Client: The target is purine nucleoside phosphorylase from Pseudomonas: MRAVEADLQTVHRADASWTARRGVACAVLTADCLPALFCDRAGSRVAAAHAGWRGLAGGVLEATLDALEVGGDELLVWLGPAIGAEVFEVGGEVREAFIGTHSEAERAFVPSANAGRYIADIYQLARIRLAARGVTAVYGGGFCTFSDPRFYSYRRANPTGRFASLVWLE

The starting minibinder is: MEKFYIIALVNIFNDGEEVEYFLAILWSKDKKPYLGALEKDDDGKFKIIRAVEKSEEELKKLTAEDLFKFLKQ

In silico complex, binder last:
Amino acid sequence: MRAVEADLQTVHRADASWTARRGVACAVLTADCLPALFCDRAGSRVAAAHAGWRGLAGGVLEATLDALEVGGDELLVWLGPAIGAEVFEVGGEVREAFIGTHSEAERAFVPSANAGRYIADIYQLARIRLAARGVTAVYGGGFCTFSDPRFYSYRRANPTGRFASLVWLE
Amino acid sequence: MEKFYIIALVNIFNDGEEVEYFLAILWSKDKKPYLGALEKDDDGKFKIIRAVEKSEEELKKLTAEDLFKFLKQ
């Protein structure tokens, strides 16, 4: 999984993009999946990542950090609206995918009322992975796209629209 | 005058009504964070219509209700 440099000519098939150019936006479209926006404190580069649970478990945030080539303590990350920790039911295979890489990810899951299933906190899963890379300036994550009808939610309605999260340098 | 060089933007819609809100987390050149509301002009460019300085700790604690109250001012 790789973050690609954003440009004006090509639609990239990556879940993440970055740029150091002023006036060029990185963008993600979501309805329940986690949008993550990145910038460095020096204001030299930005990135956007689309993190559904598969992309998150597969390292989309880490790939984005690798592409930015900025120390984790110099990064700011905004976690935009995603499906929230009170309603995001997943199977045990999802839990195993995260715990297998970071054992502390266990705290992001609680058993569901449905046997063998779990309620996942995708924001906490993202924070755990970011913290493992030294990124602690992480904002947002107090939203639920499913429960709050002001957001599009794929799990609530299918088909549905998507909202955009963008980041750019002025 | 370049006061901000980082903008994070969320396009939010009400269920059943398509109302566009543009929220930003803004960083000033002296590295102070702001919560901002933006409008898109007729040329499709964004301009800041409200900006309120927030500490990093305040930004970490924002709720959806805080954001919508701010956007609807």

Consultant: All structures and binding outcomes here are computed, not measured.

Client: What does W27N do? The binder's W27, on its second strand, rests against target L76 and Y139.

Consultant: The mutant scores level with the starting design, which remains the incumbent. Asparagine only grazes target R41 and L76, and binder Y5 loses touch with target G43. The large ring appears dispensable.

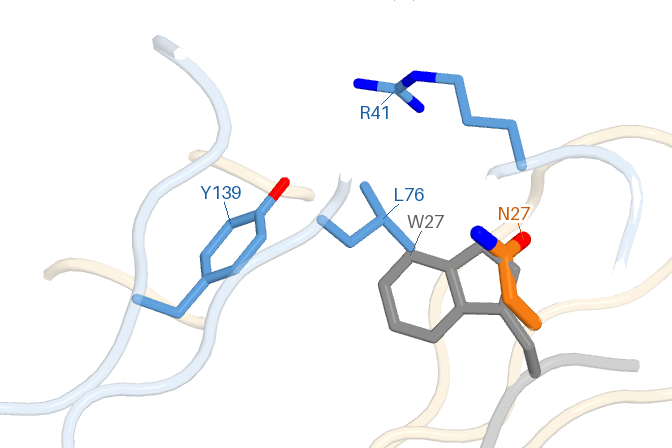
W27N beside target R41, L76 and Y139, with the old side chain gray, the new one orange and target residues blue. These views use one predicted model apiece and draw its polar contacts as dashes; the discussion ignores those that don't recur across predictions.

Client: And V10M, on the first strand? The valine just brushes target W78, F163 and A164.

Consultant: The calculation has no preference, so valine stays. Methionine merely skims target F151 and F163, apparently finding little to grip.

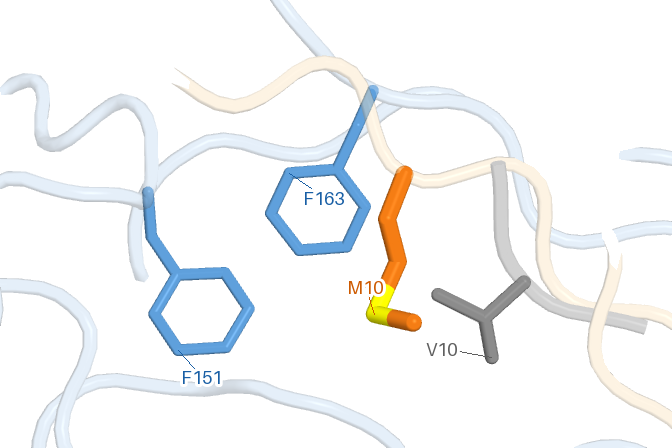
V10M near target F151 and F163, with the old binder laid onto the new pose.

Client: What about Y5Q with F13Q, both on that strand? Y5 hydrogen-bonds to target R41's backbone and touches A42 and G43. F13 pairs its backbone with target R150 and lies against Y152.

Consultant: That is a predicted loss, and no reliable binding pose emerges. Removing both rings may loosen the strand's ends, but neither change can be blamed individually.

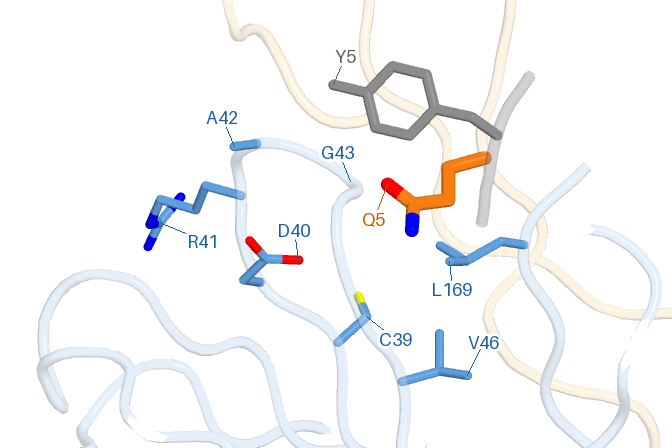
Y5Q among target C39, D40, R41, A42, G43, V46 and L169.

Client: How does L23F fare? This second-strand leucine hardly reaches target W78.

Consultant: It outperforms the incumbent in silico and replaces it. Phenylalanine settles against W78, probably because its broad ring spans a gap that leucine leaves open.

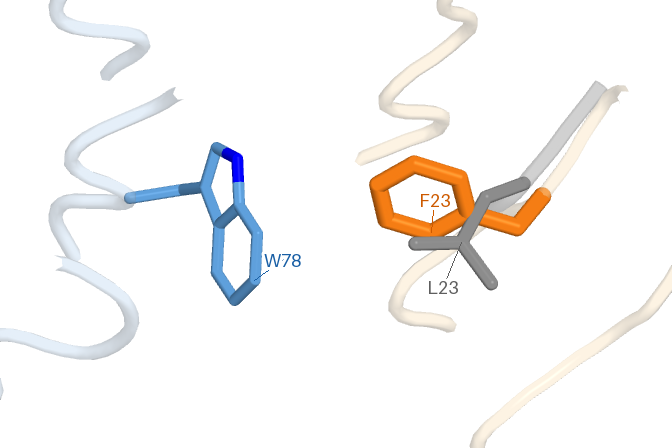
L23F beside target W78.

Client: What of I12W with A64W? First-strand I12 has no consistent target partner in this incumbent, while A64, on the second helix, sits against target F143.

Consultant: The calculation disfavors the pair and cannot place the binder reliably. Tryptophan may crowd the space alanine occupies, though either change could be responsible.

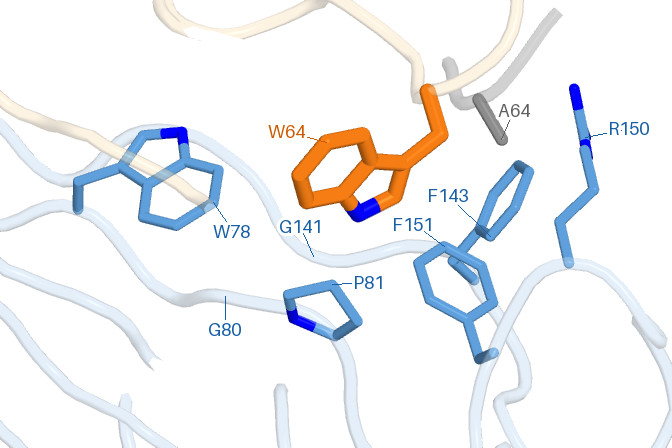
A64W among target W78, G80, P81, G141, F143, R150 and F151.

Client: And A8F with I25W? On the first strand, A8 grazes target L166. On the second, I25 leans on target W78.

Consultant: Neither gain nor loss is predicted, and the incumbent stands. F8 meets target W168, while W25 contacts target Y139 instead of W78. The new contacts may simply offset the lost one.

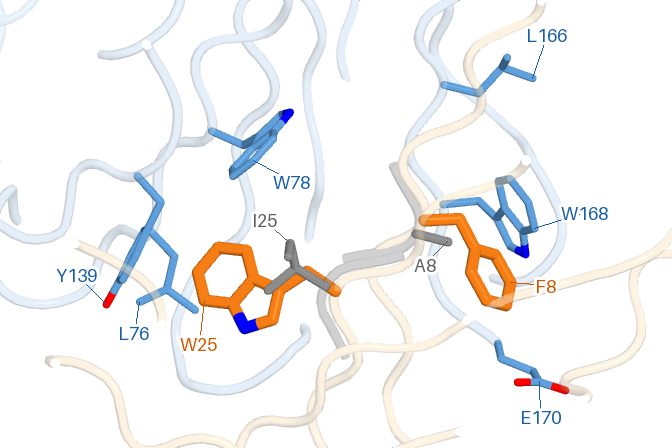
A8F and I25W with target L76, W78, Y139, L166, W168 and E170.

Client: What happens with N11Y and F68Q? First-strand N11 touches target F163, and F68, on the second helix, lies against target R150 and F151.

Consultant: The mutant scores far below the incumbent, with no dependable pose. Glutamine may be a poor substitute for a ring beside arginine and phenylalanine, or tyrosine may crowd the strand. Their effects cannot be separated.

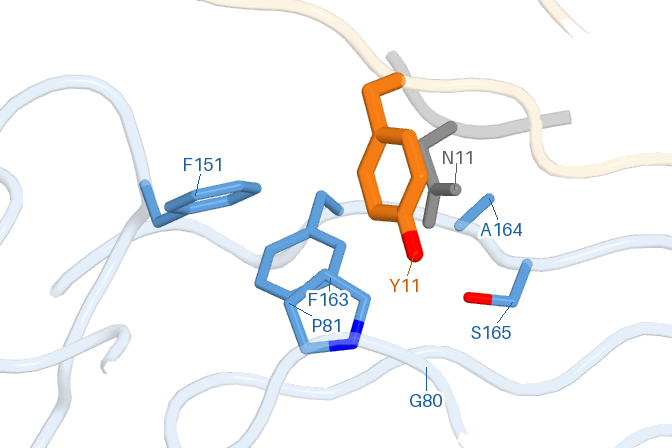
N11Y among target G80, P81, F151, F163, A164 and S165.

Client: How about A8M with L67I? A8 has that faint contact with target L166, and L67, on the second helix, rests on target F143.

Consultant: A large predicted gain makes this the incumbent. M8 reaches target L37, F38, C39 and V167, I67 keeps the F143 contact, and binder Y5 picks up a hydrogen bond to target R41's backbone. A flexible chain filling a hydrophobic hollow is a plausible explanation, although neither change is tested alone.

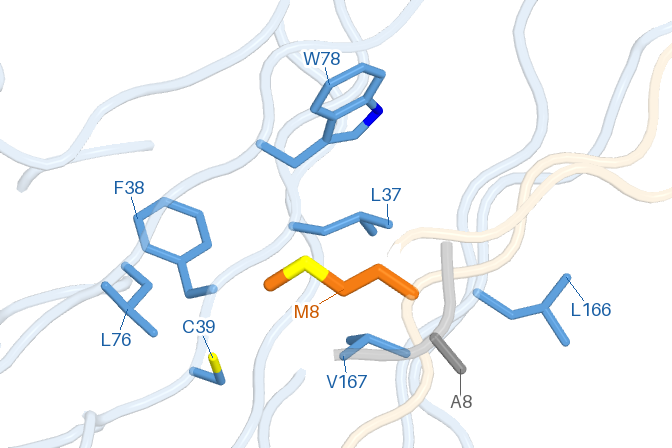
A8M with target L37, F38, C39, L76, W78, L166 and V167.

Client: What about L62R? This loop leucine nestles against target W78.

Consultant: It underperforms badly in silico. Arginine finds no lasting partner, and binder Y5 loses its hydrogen bond to target R41. As the only change, it suggests that this spot suits a compact hydrophobic side chain better than a long, charged one.

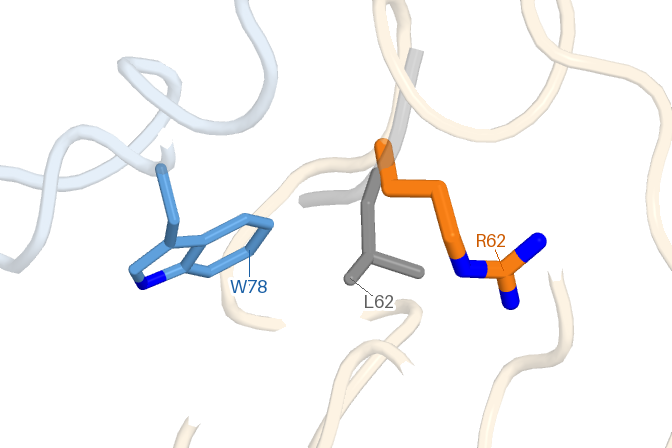
L62R beside target W78.

Client: And L9Y with F46V? First-strand L9 pairs its backbone with target L166 and touches W168, which fourth-strand F46 also skims.

Consultant: The pair is strongly disfavored by the calculation. Y9 touches target A164 and L166 but loses the backbone bond, and neither new residue holds W168. Binder Y5 lets go of target R41 and G43, while binder F4 meets G43 and I67 meets target W78. The strand may have shifted out of its pairing.

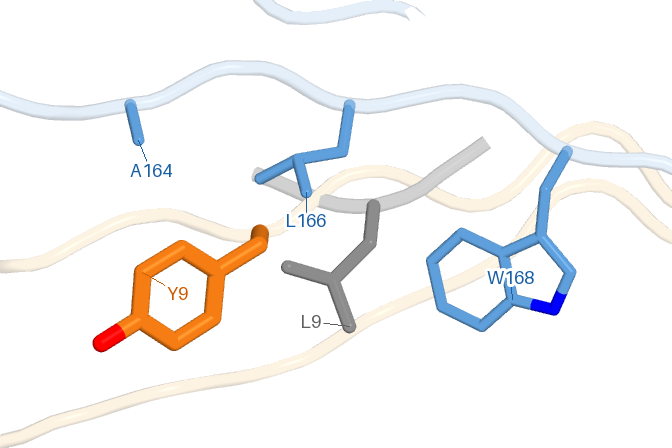
L9Y with target A164, L166 and W168.

Client: What does Y5Q do alongside M8L? Y5 now bonds to the backbones of target R41 and E170 and touches G43. M8 sits among target L37, F38, C39 and V167.

Consultant: They score about even with the incumbent, which stays. Q5 keeps G43 and E170 and bonds to target A42's backbone, while L8 contacts target L37, W78 and V167. Binder M1, N11 and K31 add contacts with target E170, A164 and A42, respectively. Leucine seems an adequate filler, and the tolerance of Y5Q here casts suspicion on F13Q earlier, albeit in a different background.

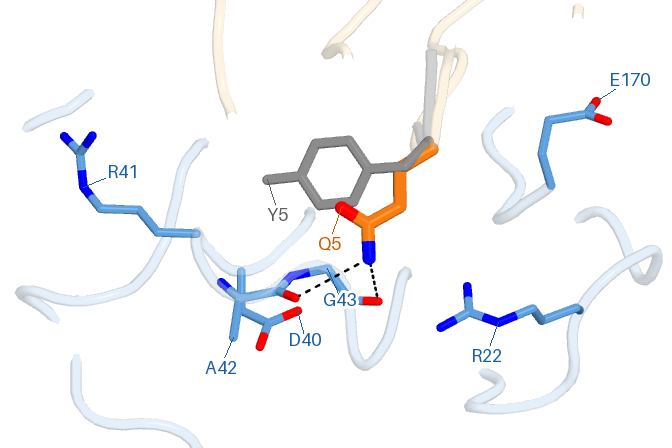
Y5Q with target R22, D40, R41, A42, G43 and E170.

Client: What of N11I with D43S? N11 pairs its backbone with target A164, and the binder's loop residue D43 has no regular target contact.

Consultant: The calculation favors this mutant, and it becomes the incumbent. I11 keeps the backbone bond and adds side-chain contact with target A164 and L166, while binder L59 gains a backbone bond to target G140. Isoleucine suits strands and nonpolar neighbors, so it is the likelier contributor, though S43, still without a partner, could act indirectly.

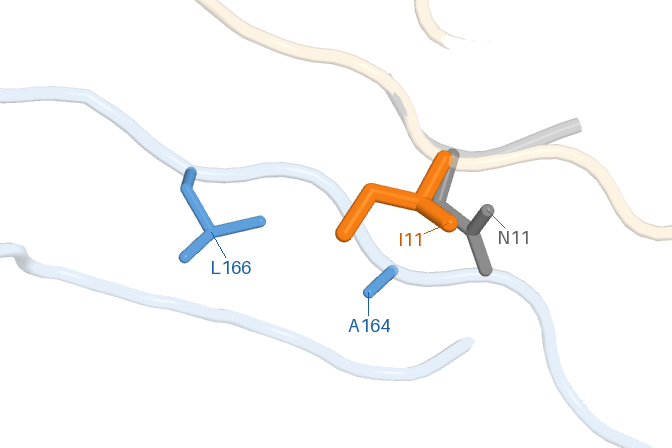
N11I beside target A164 and L166.

Client: And L62F with I67Q? L62 rests against target W78, and I67 against target F143.

Consultant: A large loss is predicted. F62 leaves W78 and only brushes target G142, while Q67 scarcely reaches F143. New contacts from binder V10, I12 and F13 to target P81, F163 and Y152 evidently do not compensate. Position 62 may need leucine's shape as well as its hydrophobicity, but the polar glutamine could also be responsible.

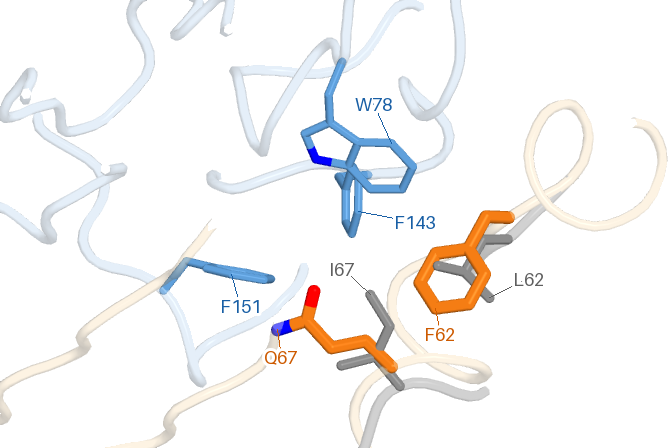
L62F and I67Q with target W78, F143 and F151.

Client: How do I11W and L59S fare? I11 bonds to target A164 and touches it and L166. L59, on the first helix, lies against target Y139 and pairs its backbone with G140.

Consultant: They score below the incumbent. W11 retains only the backbone bond, and S59 keeps Y139 but loses G140. Binder L62 also leaves target W78, although binder V10 gains W78 and F23 gains target F143. Poorer packing at either changed site could explain the result.

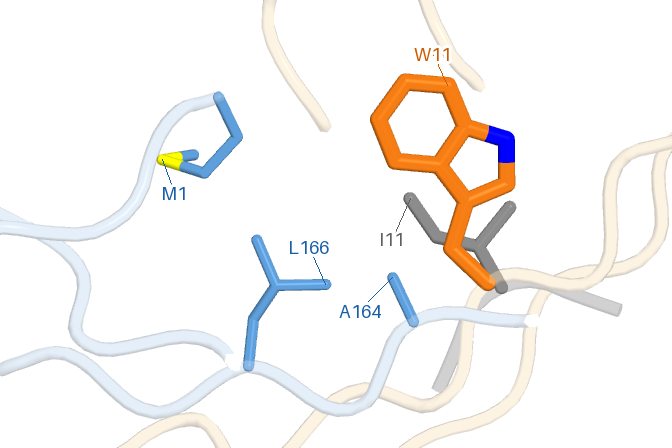
I11W with target M1, A164 and L166.

Client: What about I7K with E17N? First-strand I7 pairs its backbone with target W168 and lies against W168 and E170. E17, in a loop, has no persistent partner.

Consultant: This mutant underperforms in silico. K7 keeps those contacts and adds a salt bridge to E170, N17 stays unengaged, and binder D15 meets target Y152. The contacts do not explain the loss.

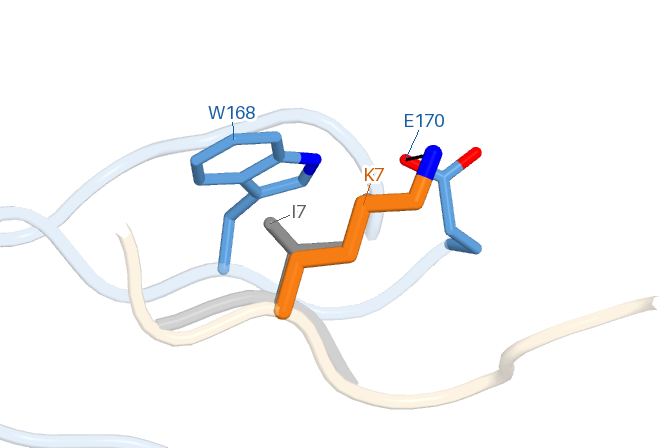
I7K beside target W168 and E170.

Client: And Y5K with V10S? Y5 touches target G43 and pairs its backbone with E170, while V10 now rests on target F163.

Consultant: The pair brings a predicted gain and is carried forward. K5 keeps both contacts but sits near the likewise positive target R22. S10 only grazes target W78, A164 and S165, and binder M1 gains contact with E170. These contacts offer no clear reason for the improvement.

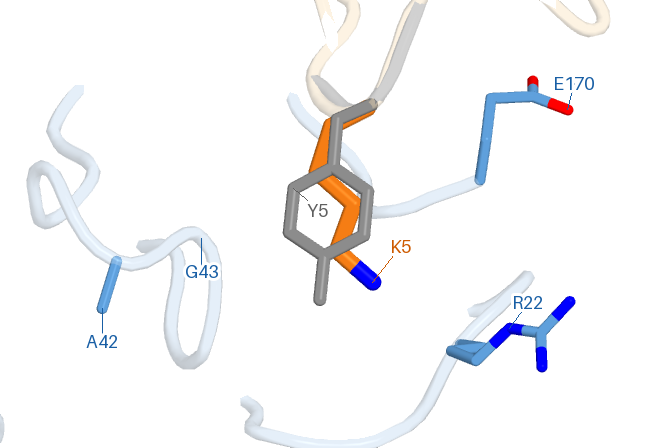
Y5K with target R22, A42, G43 and E170.

Client: Which design comes out best overall?

Consultant: That last incumbent, carrying Y5K, A8M, V10S, N11I, L23F, D43S and L67I. It scores far above the start, with a confidently predicted interface: MEKFKIIMLSIIFNDGEEVEYFFAILWSKDKKPYLGALEKDDSGKFKIIRAVEKSEEELKKLTAEDIFKFLKQ

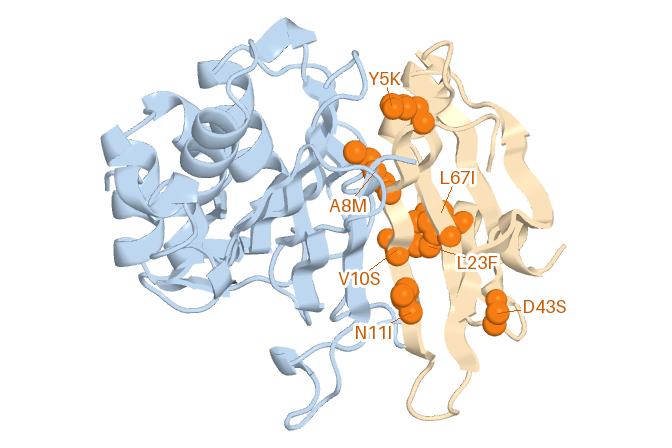
The final complex, with the target pale blue, the binder pale orange and side chains that differ from the start as orange spheres.

Client: So what does this target want from a binder?

Consultant: The predictions favor a strand running alongside the target's own, with binder positions 5, 7, 9 and 11 pairing backbones with target E170, W168, L166 and A164. They favor aliphatic side chains at 7, 9 and 11, and methionine or leucine at 8 to reach target L37 and V167. Positions 5 and 10 accept polar residues.

Around that strand, they favor hydrophobic cover for the target's rings: binder F23 and L62 on target W78, binder A64 and I67 on target F143, binder L59 on target Y139, binder F13 on target Y152, and binder F68 on target R150 and F151.

The clearest thing to avoid is arginine at 62. Bulky aromatics at 9, 11, 12, 62 or 64, lysine at 7, serine at 59 and glutamine at 13, 67 or 68 also appear in disfavored mutants, but always with a second change, so those warnings are less certain.